The target is the TonB C-terminal domain-containing protein from Acidiphilium.

Target sequence: MKRLLICLVALPLTAWAGQEDFIAPSAFPPLSDGVTAAVNKTEATLLKQAGVARVGFYQFTIDDKGKLAKIGVARSSGDATDDDEAIAAIEATPFDAAPAGKQTYHLIPIRFTAQETIYIPPAGSK

Starting minibinder: QNYLSWEIDDGRYVLFINEKDVDEIVKKYGESFRRGIEKVGEDRWAMNEEDFDKAFDFMMKKMLQ

The two are predicted to dock like this:
């Protein structure tokens, strides 16, 4: 067994599970068709705003100790450096703890100009 | 506020919205939406997936204003 299996993120994920165990097969539950359509519309609207060059959507969970448990790119901005900056900003933000034994799910759109990120901190930050 | 938050609990979605948000969504979708959701805490409303998709879409649009 060498291999692996896991961590941080790990395994089988997909089938899953590993870190785990239970290891989730994917980092997040699939977004419904309705949520995906809402994300598509939001993306189109934000890209029409003056000064906005790119938009990324990031999803994350907070555990019952207030710790970031999972974070990922729900939809890339199209620029890996911008996506990494957005993830780092979310990682640096304090959040309220989830109820005991649960995780809370969050989705945030982040806008980028050609030169900088338009990040508006989540509620409770700062 | 520029993000949305929820829980998933026993086959239901618990969207983090307040009563004013609910009133606005009801204005768009009708009182049948109000009858289909349940307040389960302060700023916490439980609903099925169909109602969650409606509320999520509404709140995403509201967030851009």
């Amino acid at each position: 067994m060498k291999r692996l299996l896991i961590c941080l993120v790990a395994l089988p994920l997909t089938a899953w599970a590993g870190q785990e165990d239970f290891i989730a097969p994917s980092a997040f539950p699939p977004l419904s068709d309705g949520v995906t359509a809402a994300v598509n519309k939001t993306e189109a609207t934000l890209l029409k705003q003056a000064g906005v060059a790119r938009v990324g959507f990031y999803q994350f969970t907070i555990d019952d100790k207030g710790k970031l448990a999972k974070i990922g790119v729900a939809r890339s901005s199209g620029d890996a450096t911008d996506d990494d900056e957005a993830i780092a900003a979310i990682e640096a933000t304090p959040f309220d703890a989830a109820p005991a034994g649960k995780q809370t799910y969050h989705l945030i759109p982040i806008r980028f100009t050609a030169q900088e990120t338009i990040y508006i901190p989540p509620a409770g930050s700062k | 506020q520029n993000y949305l938050s929820w829980e998933i609990d026993d086959g239901r979605y618990v969207l983090f919205i307040n009563e004013k948000d609910v009133d606005e969504i009801v204005k768009k979708y009708g009182e049948s939406f109000r009858r289909g959701i349940e307040k389960v805490g302060e700023d916490r409303w439980a609903m099925n997936e169909e109602d969650f998709d409606k509320a999520f879409d509404f709140m995403m649009k509201k967030m851009l204003q």

All structures and binding changes here are computed predictions, not measurements.

## Mutant 1

What is your best estimate: do the binder mutations Glu7Tyr and Asp53Leu strengthen, weaken or preserve binding? They strengthen it, by this prediction, and both are carried forward.

On the binder's first strand, Tyr7 rests against target Pro99 and Thr104 as the glutamate did, and its ring may suit proline better. On the third helix, Leu53 trades the aspartate's hydrogen bond to target Ser32 and contact with Gly34 for packing against Pro29. The pose also shifts, so neither mutation can be credited alone.

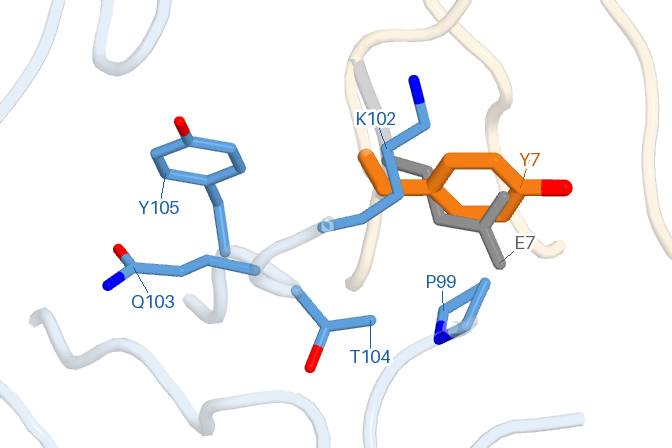
Glu7Tyr with the old binder laid onto the new pose, showing the old side chain in gray, the new in orange and target residues, including Pro99 and Thr104, in blue. The close-ups each come from a single predicted structure, whose polar contacts are dashed; the text follows the consensus of the predictions, so the two can differ.

## Mutant 2

If Tyr3Phe went into the best design so far, would the complex be more or less stable? About equally stable, as modelled, so Tyr3 stays.

Either ring at this loop position lies against target Ile108, while another contact moves from target Phe95 to His106. The hydroxyl seems to add little.

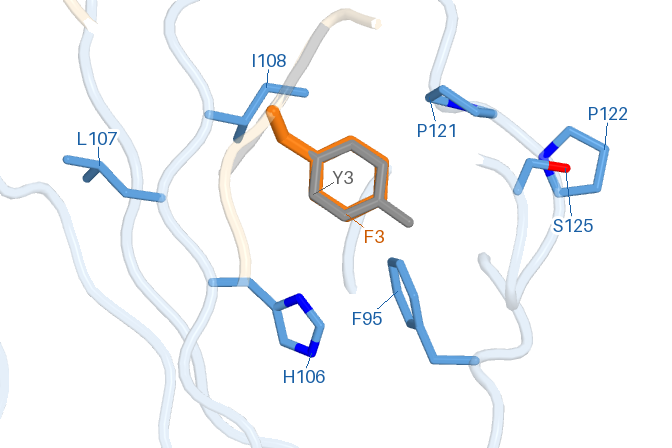
Tyr3Phe with target Phe95, His106 and Ile108.

## Mutant 3

What does Trp6Ile do to the binder's predicted affinity? It lowers it sharply, and Trp6 is kept.

This strand tryptophan nestles against target Ala27, Phe28, Tyr105 and Leu107, with hydrogen bonds to the backbones of Ala27 and Tyr105. With isoleucine, the binder cannot be placed reliably. A short, branched side chain probably cannot cover the same surface.

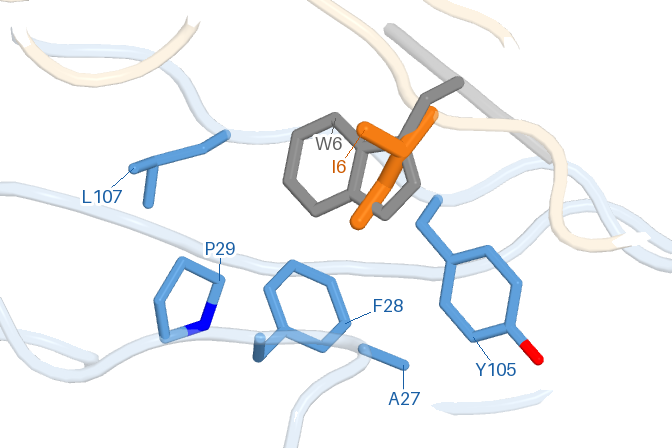
Trp6Ile laid onto the earlier design's pose, with target Ala27, Phe28, Tyr105 and Leu107.

## Mutant 4

Do Leu4Pro and Leu64Ile strengthen binding? Yes, predicted binding strengthens, making this the best design so far.

Binder Pro4, in a loop, loses the leucine's backbone hydrogen bond with target Leu107. As the pose shifts, binder position 64 at the end of the third helix moves from target Ala38, Val39 and Phe57 to pack against Thr42, Thr45 and Leu46. Proline may stiffen the loop and isoleucine may fit the target helix, but their effects cannot be separated.

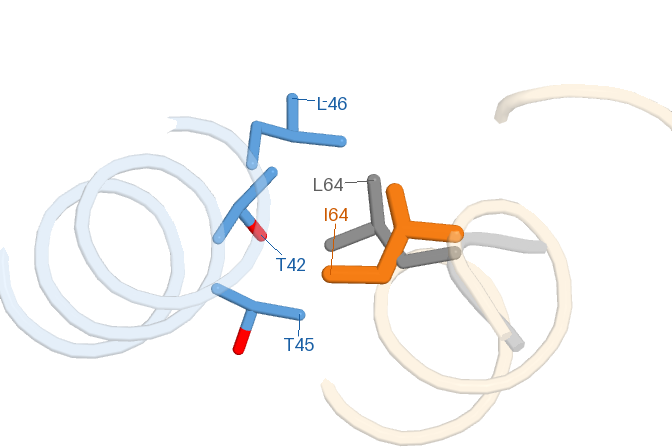
Leu64Ile with target Thr42, Thr45 and Leu46, the old binder laid onto the new pose.

## Mutant 5

Phe56Ile with Met60Leu would impair recognition of the target: true? True, recognition is predicted to suffer, and neither is kept.

Both sit on the binder's third helix. Phe56 reaches target Val35, Ala38 and Leu107, whereas isoleucine only grazes Ala38. Binder Leu60 retains the methionine's contacts with target Thr42 and Pro109 and adds Ala38, so the lost ring is the likelier cause.

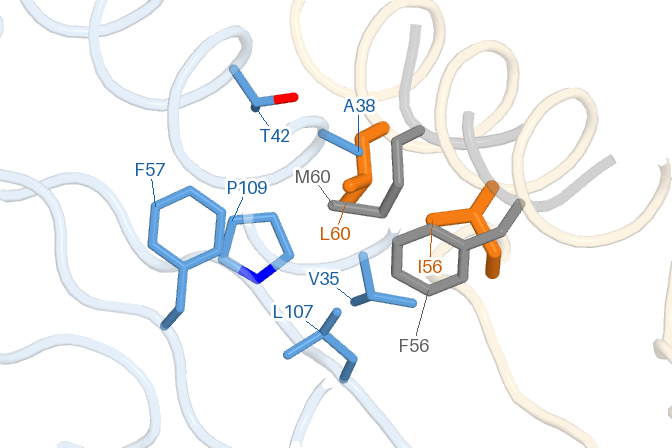
Phe56Ile and Met60Leu with target Val35, Ala38, Thr42, Leu107 and Pro109.

## Mutant 6

Does binding rise after Leu53Asp? Yes, computed binding rises, and this becomes the best design so far.

Binder Leu53 leans on target Gly34 and Val35. The restored aspartate keeps the Gly34 contact and regains its hydrogen bond to target Ser32, whose hydroxyl suits a polar partner. This suggests that the first mutant's gain comes from Glu7Tyr.

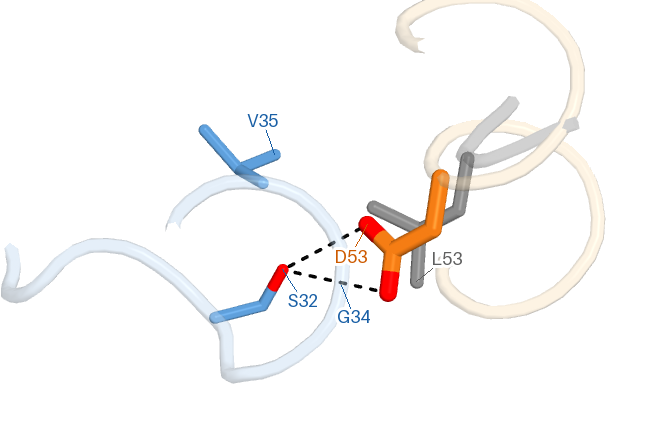
Leu53Asp with target Ser32, Gly34 and Val35.

## Mutant 7

Would you expect Trp6Phe and Phe56Leu to strengthen, weaken or preserve binding? They weaken it greatly, by this prediction, and are dropped.

Binder Trp6 spans target Tyr105, His106 and Leu107, but phenylalanine only brushes the first two and loses the backbone hydrogen bond with Tyr105. Binder Leu56 holds only target Ala38, and the pose shifts. Shrinking both side chains probably leaves the interface underpacked.

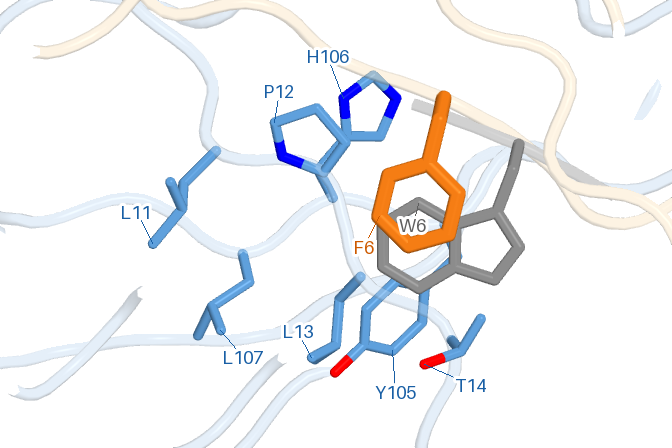
Trp6Phe with target Tyr105, His106 and Leu107.

## Mutant 8

With Trp6Phe and Asp57Asn in the binder, would the complex be more or less stable? Far less stable, as modelled, so neither is kept.

Binder Phe6 keeps its backbone bond and packing with target Tyr105 but loses His106 and Leu107. On the binder's third helix, neutral Asn57 gives up a salt bridge to target Lys41. Either loss could matter, though Trp6Phe is common to this mutant and the previous one.

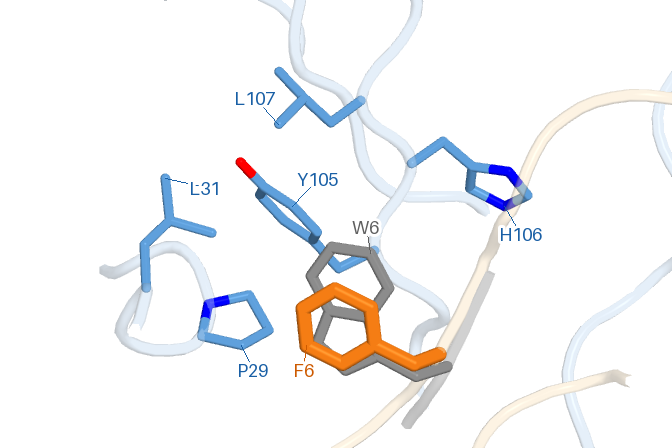
Trp6Phe with target Pro29, Leu31, Tyr105, His106 and Leu107.

## Mutant 9

What do Phe56Asn and Ile64Arg do to affinity? They lower predicted affinity steeply and are discarded.

The binder adopts a different pose, with Asn56 hydrogen-bonded to the backbone of target Ile71 and Arg64 paired with target Glu91. Polar side chains presumably fit poorly on the nonpolar patches that Phe56 and Ile64 cover, around target Val35 and Leu46.

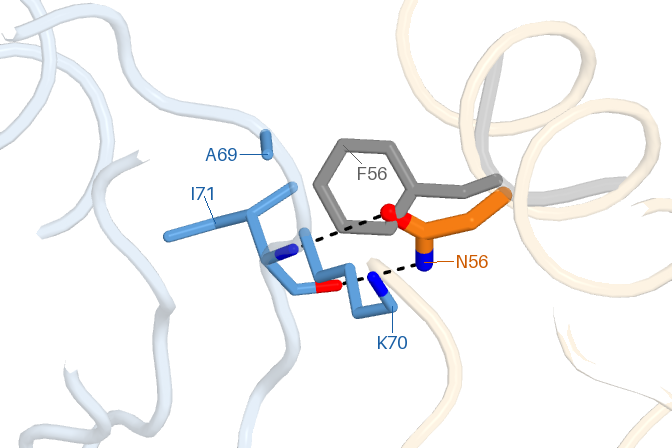
Phe56Asn with target Ala69, Lys70 and Ile71, the old binder laid onto the new pose.

## Mutant 10

Do Asp53Ala and Ile64Leu strengthen binding? No, predicted binding stays about the same, and the best design so far stands.

Binder Ala53 still meets target Gly34 but cannot bond to Ser32. Binder Leu64 still covers target Thr42, Thr45 and Leu46, without the backbone hydrogen bond to Gln49. Neither bond appears essential when the packing survives.

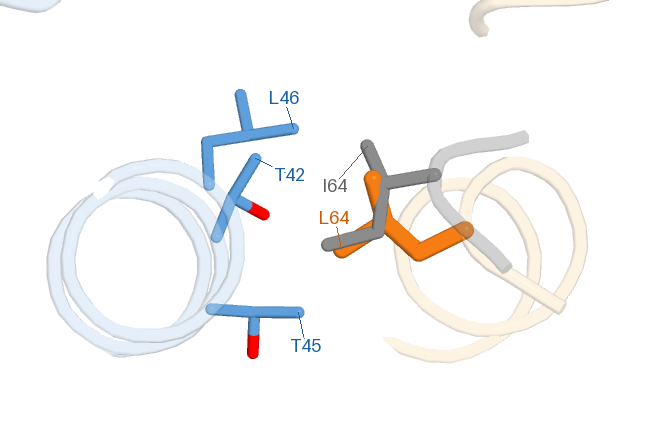
Ile64Leu with target Thr42, Thr45 and Leu46.

## Mutant 11

Trp6Gly would impair recognition of the target: true? True, predicted recognition is severely impaired, and Trp6 stays.

No dependable bound arrangement emerges. Glycine removes the ring system that covers target Tyr105, His106 and Leu107, and its flexibility may also loosen the binder strand's pairing with the target.

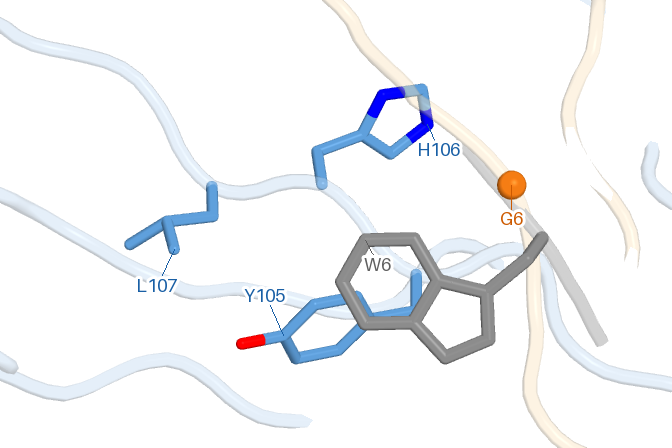
Trp6Gly with target Tyr105, His106 and Leu107.

## Mutant 12

Does binding rise after Tyr7Phe and Phe52Ile? No, computed binding falls a long way, and both are dropped.

Binder Phe7 touches target Pro99 and Lys102 just as tyrosine does. On the third helix, Ile52 loses the phenylalanine's contact with target Val35, and binder Trp6, Asp57 and Met60 also shed some packing. These modest changes do not fully explain so large a fall.

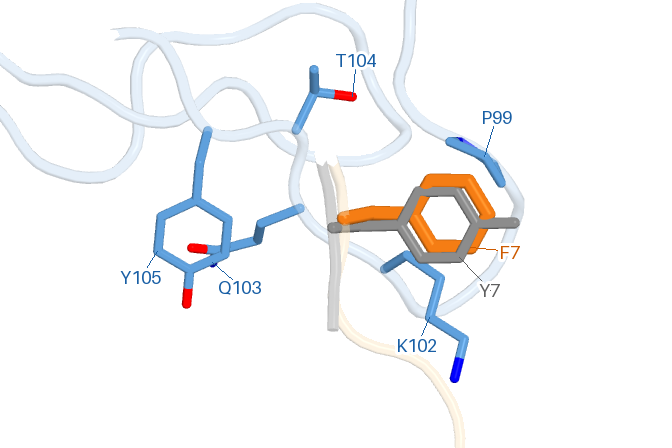
Tyr7Phe with target Pro99 and Lys102.

## Mutant 13

By your estimate, do Phe52Leu and Asp57Gly strengthen, weaken or preserve binding? They preserve it, by this prediction, and are not carried forward.

Binder Leu52 lets go of target Val35, while Gly57 loses the salt bridge to target Lys41 and hardly reaches Ala38. Those contacts therefore look dispensable, and their loss alone is unlikely to explain mutants 8 and 12.

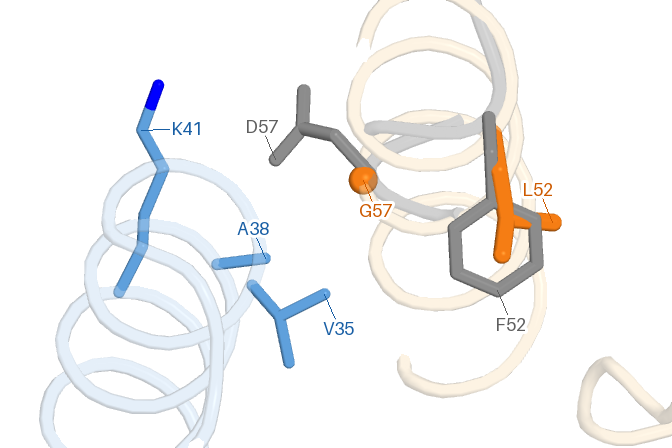
Phe52Leu and Asp57Gly with target Val35, Ala38 and Lys41.

## Mutant 14

If Asn2Thr and Asp57Trp went into the binder, would the complex be more or less stable? About equally stable in the prediction, so neither is adopted.

Binder Asn2, in a loop, only skims target Pro122 and Ala123, and threonine makes no lasting contact. Binder Trp57 lies against target Ala38 and Lys41 with no salt bridge, again suggesting a tolerant position.

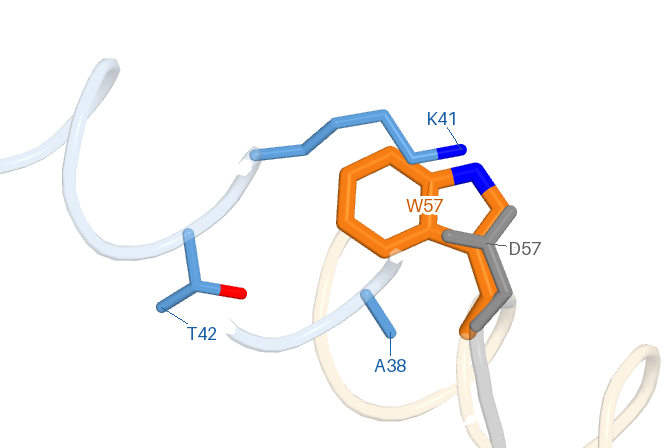
Asp57Trp with target Ala38, Lys41 and Thr42.

## Mutant 15

What does Asp9Trp do to the binder's affinity? Nothing meaningful; predicted affinity holds steady, and Asp9 remains.

This first-strand position swaps a salt bridge with target Lys102 for packing against the same residue. Lysine offers a hydrocarbon stem as well as a charge, which may make the trade even.

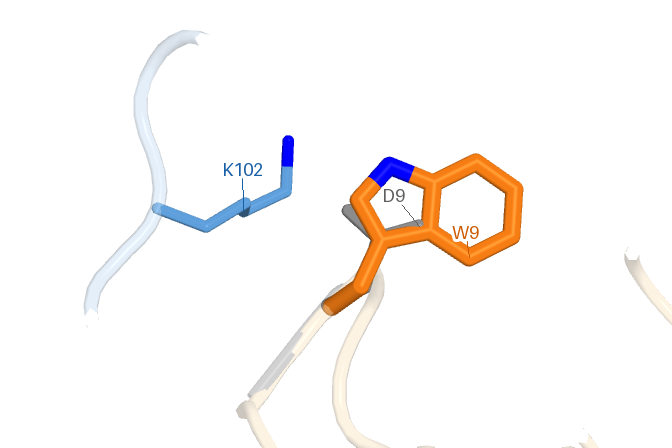
Asp9Trp with target Lys102.

## Mutant 16

Do Asp9Glu and Phe56Tyr strengthen binding? No, modelled binding is about the same, and neither is kept.

Binder Glu9 preserves the salt bridge to target Lys102. Binder Tyr56 keeps the ring against target Val35, Ala38 and Leu107 and adds a hydrogen bond to the Leu107 backbone. That bond may only repay the cost of taking the hydroxyl out of water.

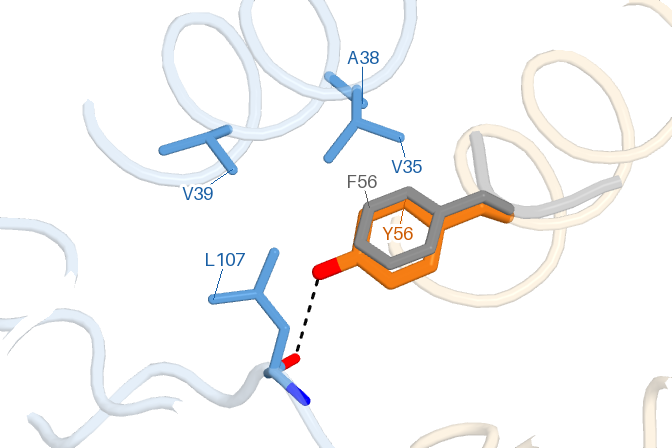
Phe56Tyr with target Val35, Ala38 and Leu107.

## Mutant 17

Tyr7Glu would impair recognition of the target: true? True, recognition is predicted to worsen, so Tyr7 stays.

The binder's tyrosine rests against target Pro99 and Lys102, which glutamate scarcely reaches despite the lysine's opposite charge. This reversal isolates position 7 and supports a benefit from tyrosine, probably through packing.

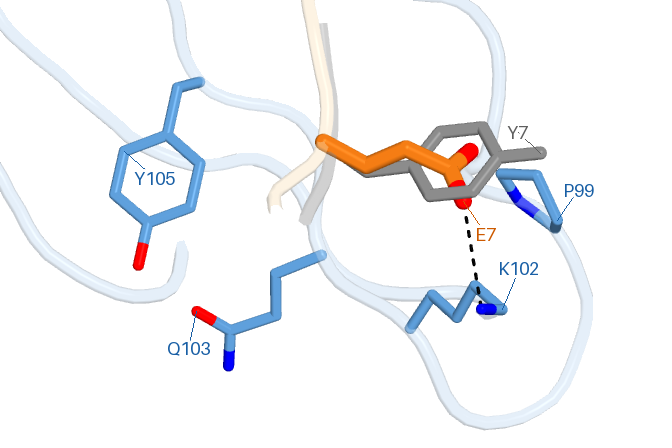
Tyr7Glu with target Pro99, Lys102, Gln103 and Tyr105.

## What the target wants

The best design overall is mutant 6, which differs from the start by Leu4Pro, Glu7Tyr and Leu64Ile. It is predicted to bind far better than the start, with a confidently modelled interface.

Final sequence: QNYPSWYIDDGRYVLFINEKDVDEIVKKYGESFRRGIEKVGEDRWAMNEEDFDKAFDFMMKKMIQ

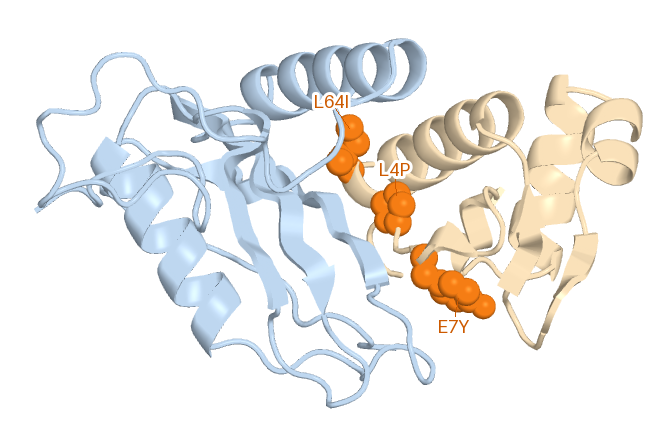
The whole final complex, with the target in pale blue, the binder in pale orange and the side chains that differ from the start as orange spheres.

The predictions favor a binder that pairs one strand with the target's strand at Tyr105 and lays a helix along the target's helical face from Val35 to Leu46. On the binder strand, they favor tryptophan at position 6, where every replacement tried, alone or in a pair, fares far worse. Tyrosine is preferred at position 7, against target Pro99 and Lys102.

On the binder helix, they favor an aromatic ring at position 56, either phenylalanine or tyrosine, and isoleucine or leucine at 64, although both lessons rest on paired mutations. Position 53 does better with aspartate than leucine, and alanine seems tolerated, so small size may matter more than the hydrogen bond. Binder Pro4, Phe52 and Met60 belong to the best design but are never tested alone. Positions 2, 3, 9 and 57 appear to leave room for variation.

The predictions argue against shrinking the binder's rings at 6 and 56, putting glutamate at 7, combining Tyr7Phe with Phe52Ile, or replacing the nonpolar side chains at 56 and 64 with strongly polar ones.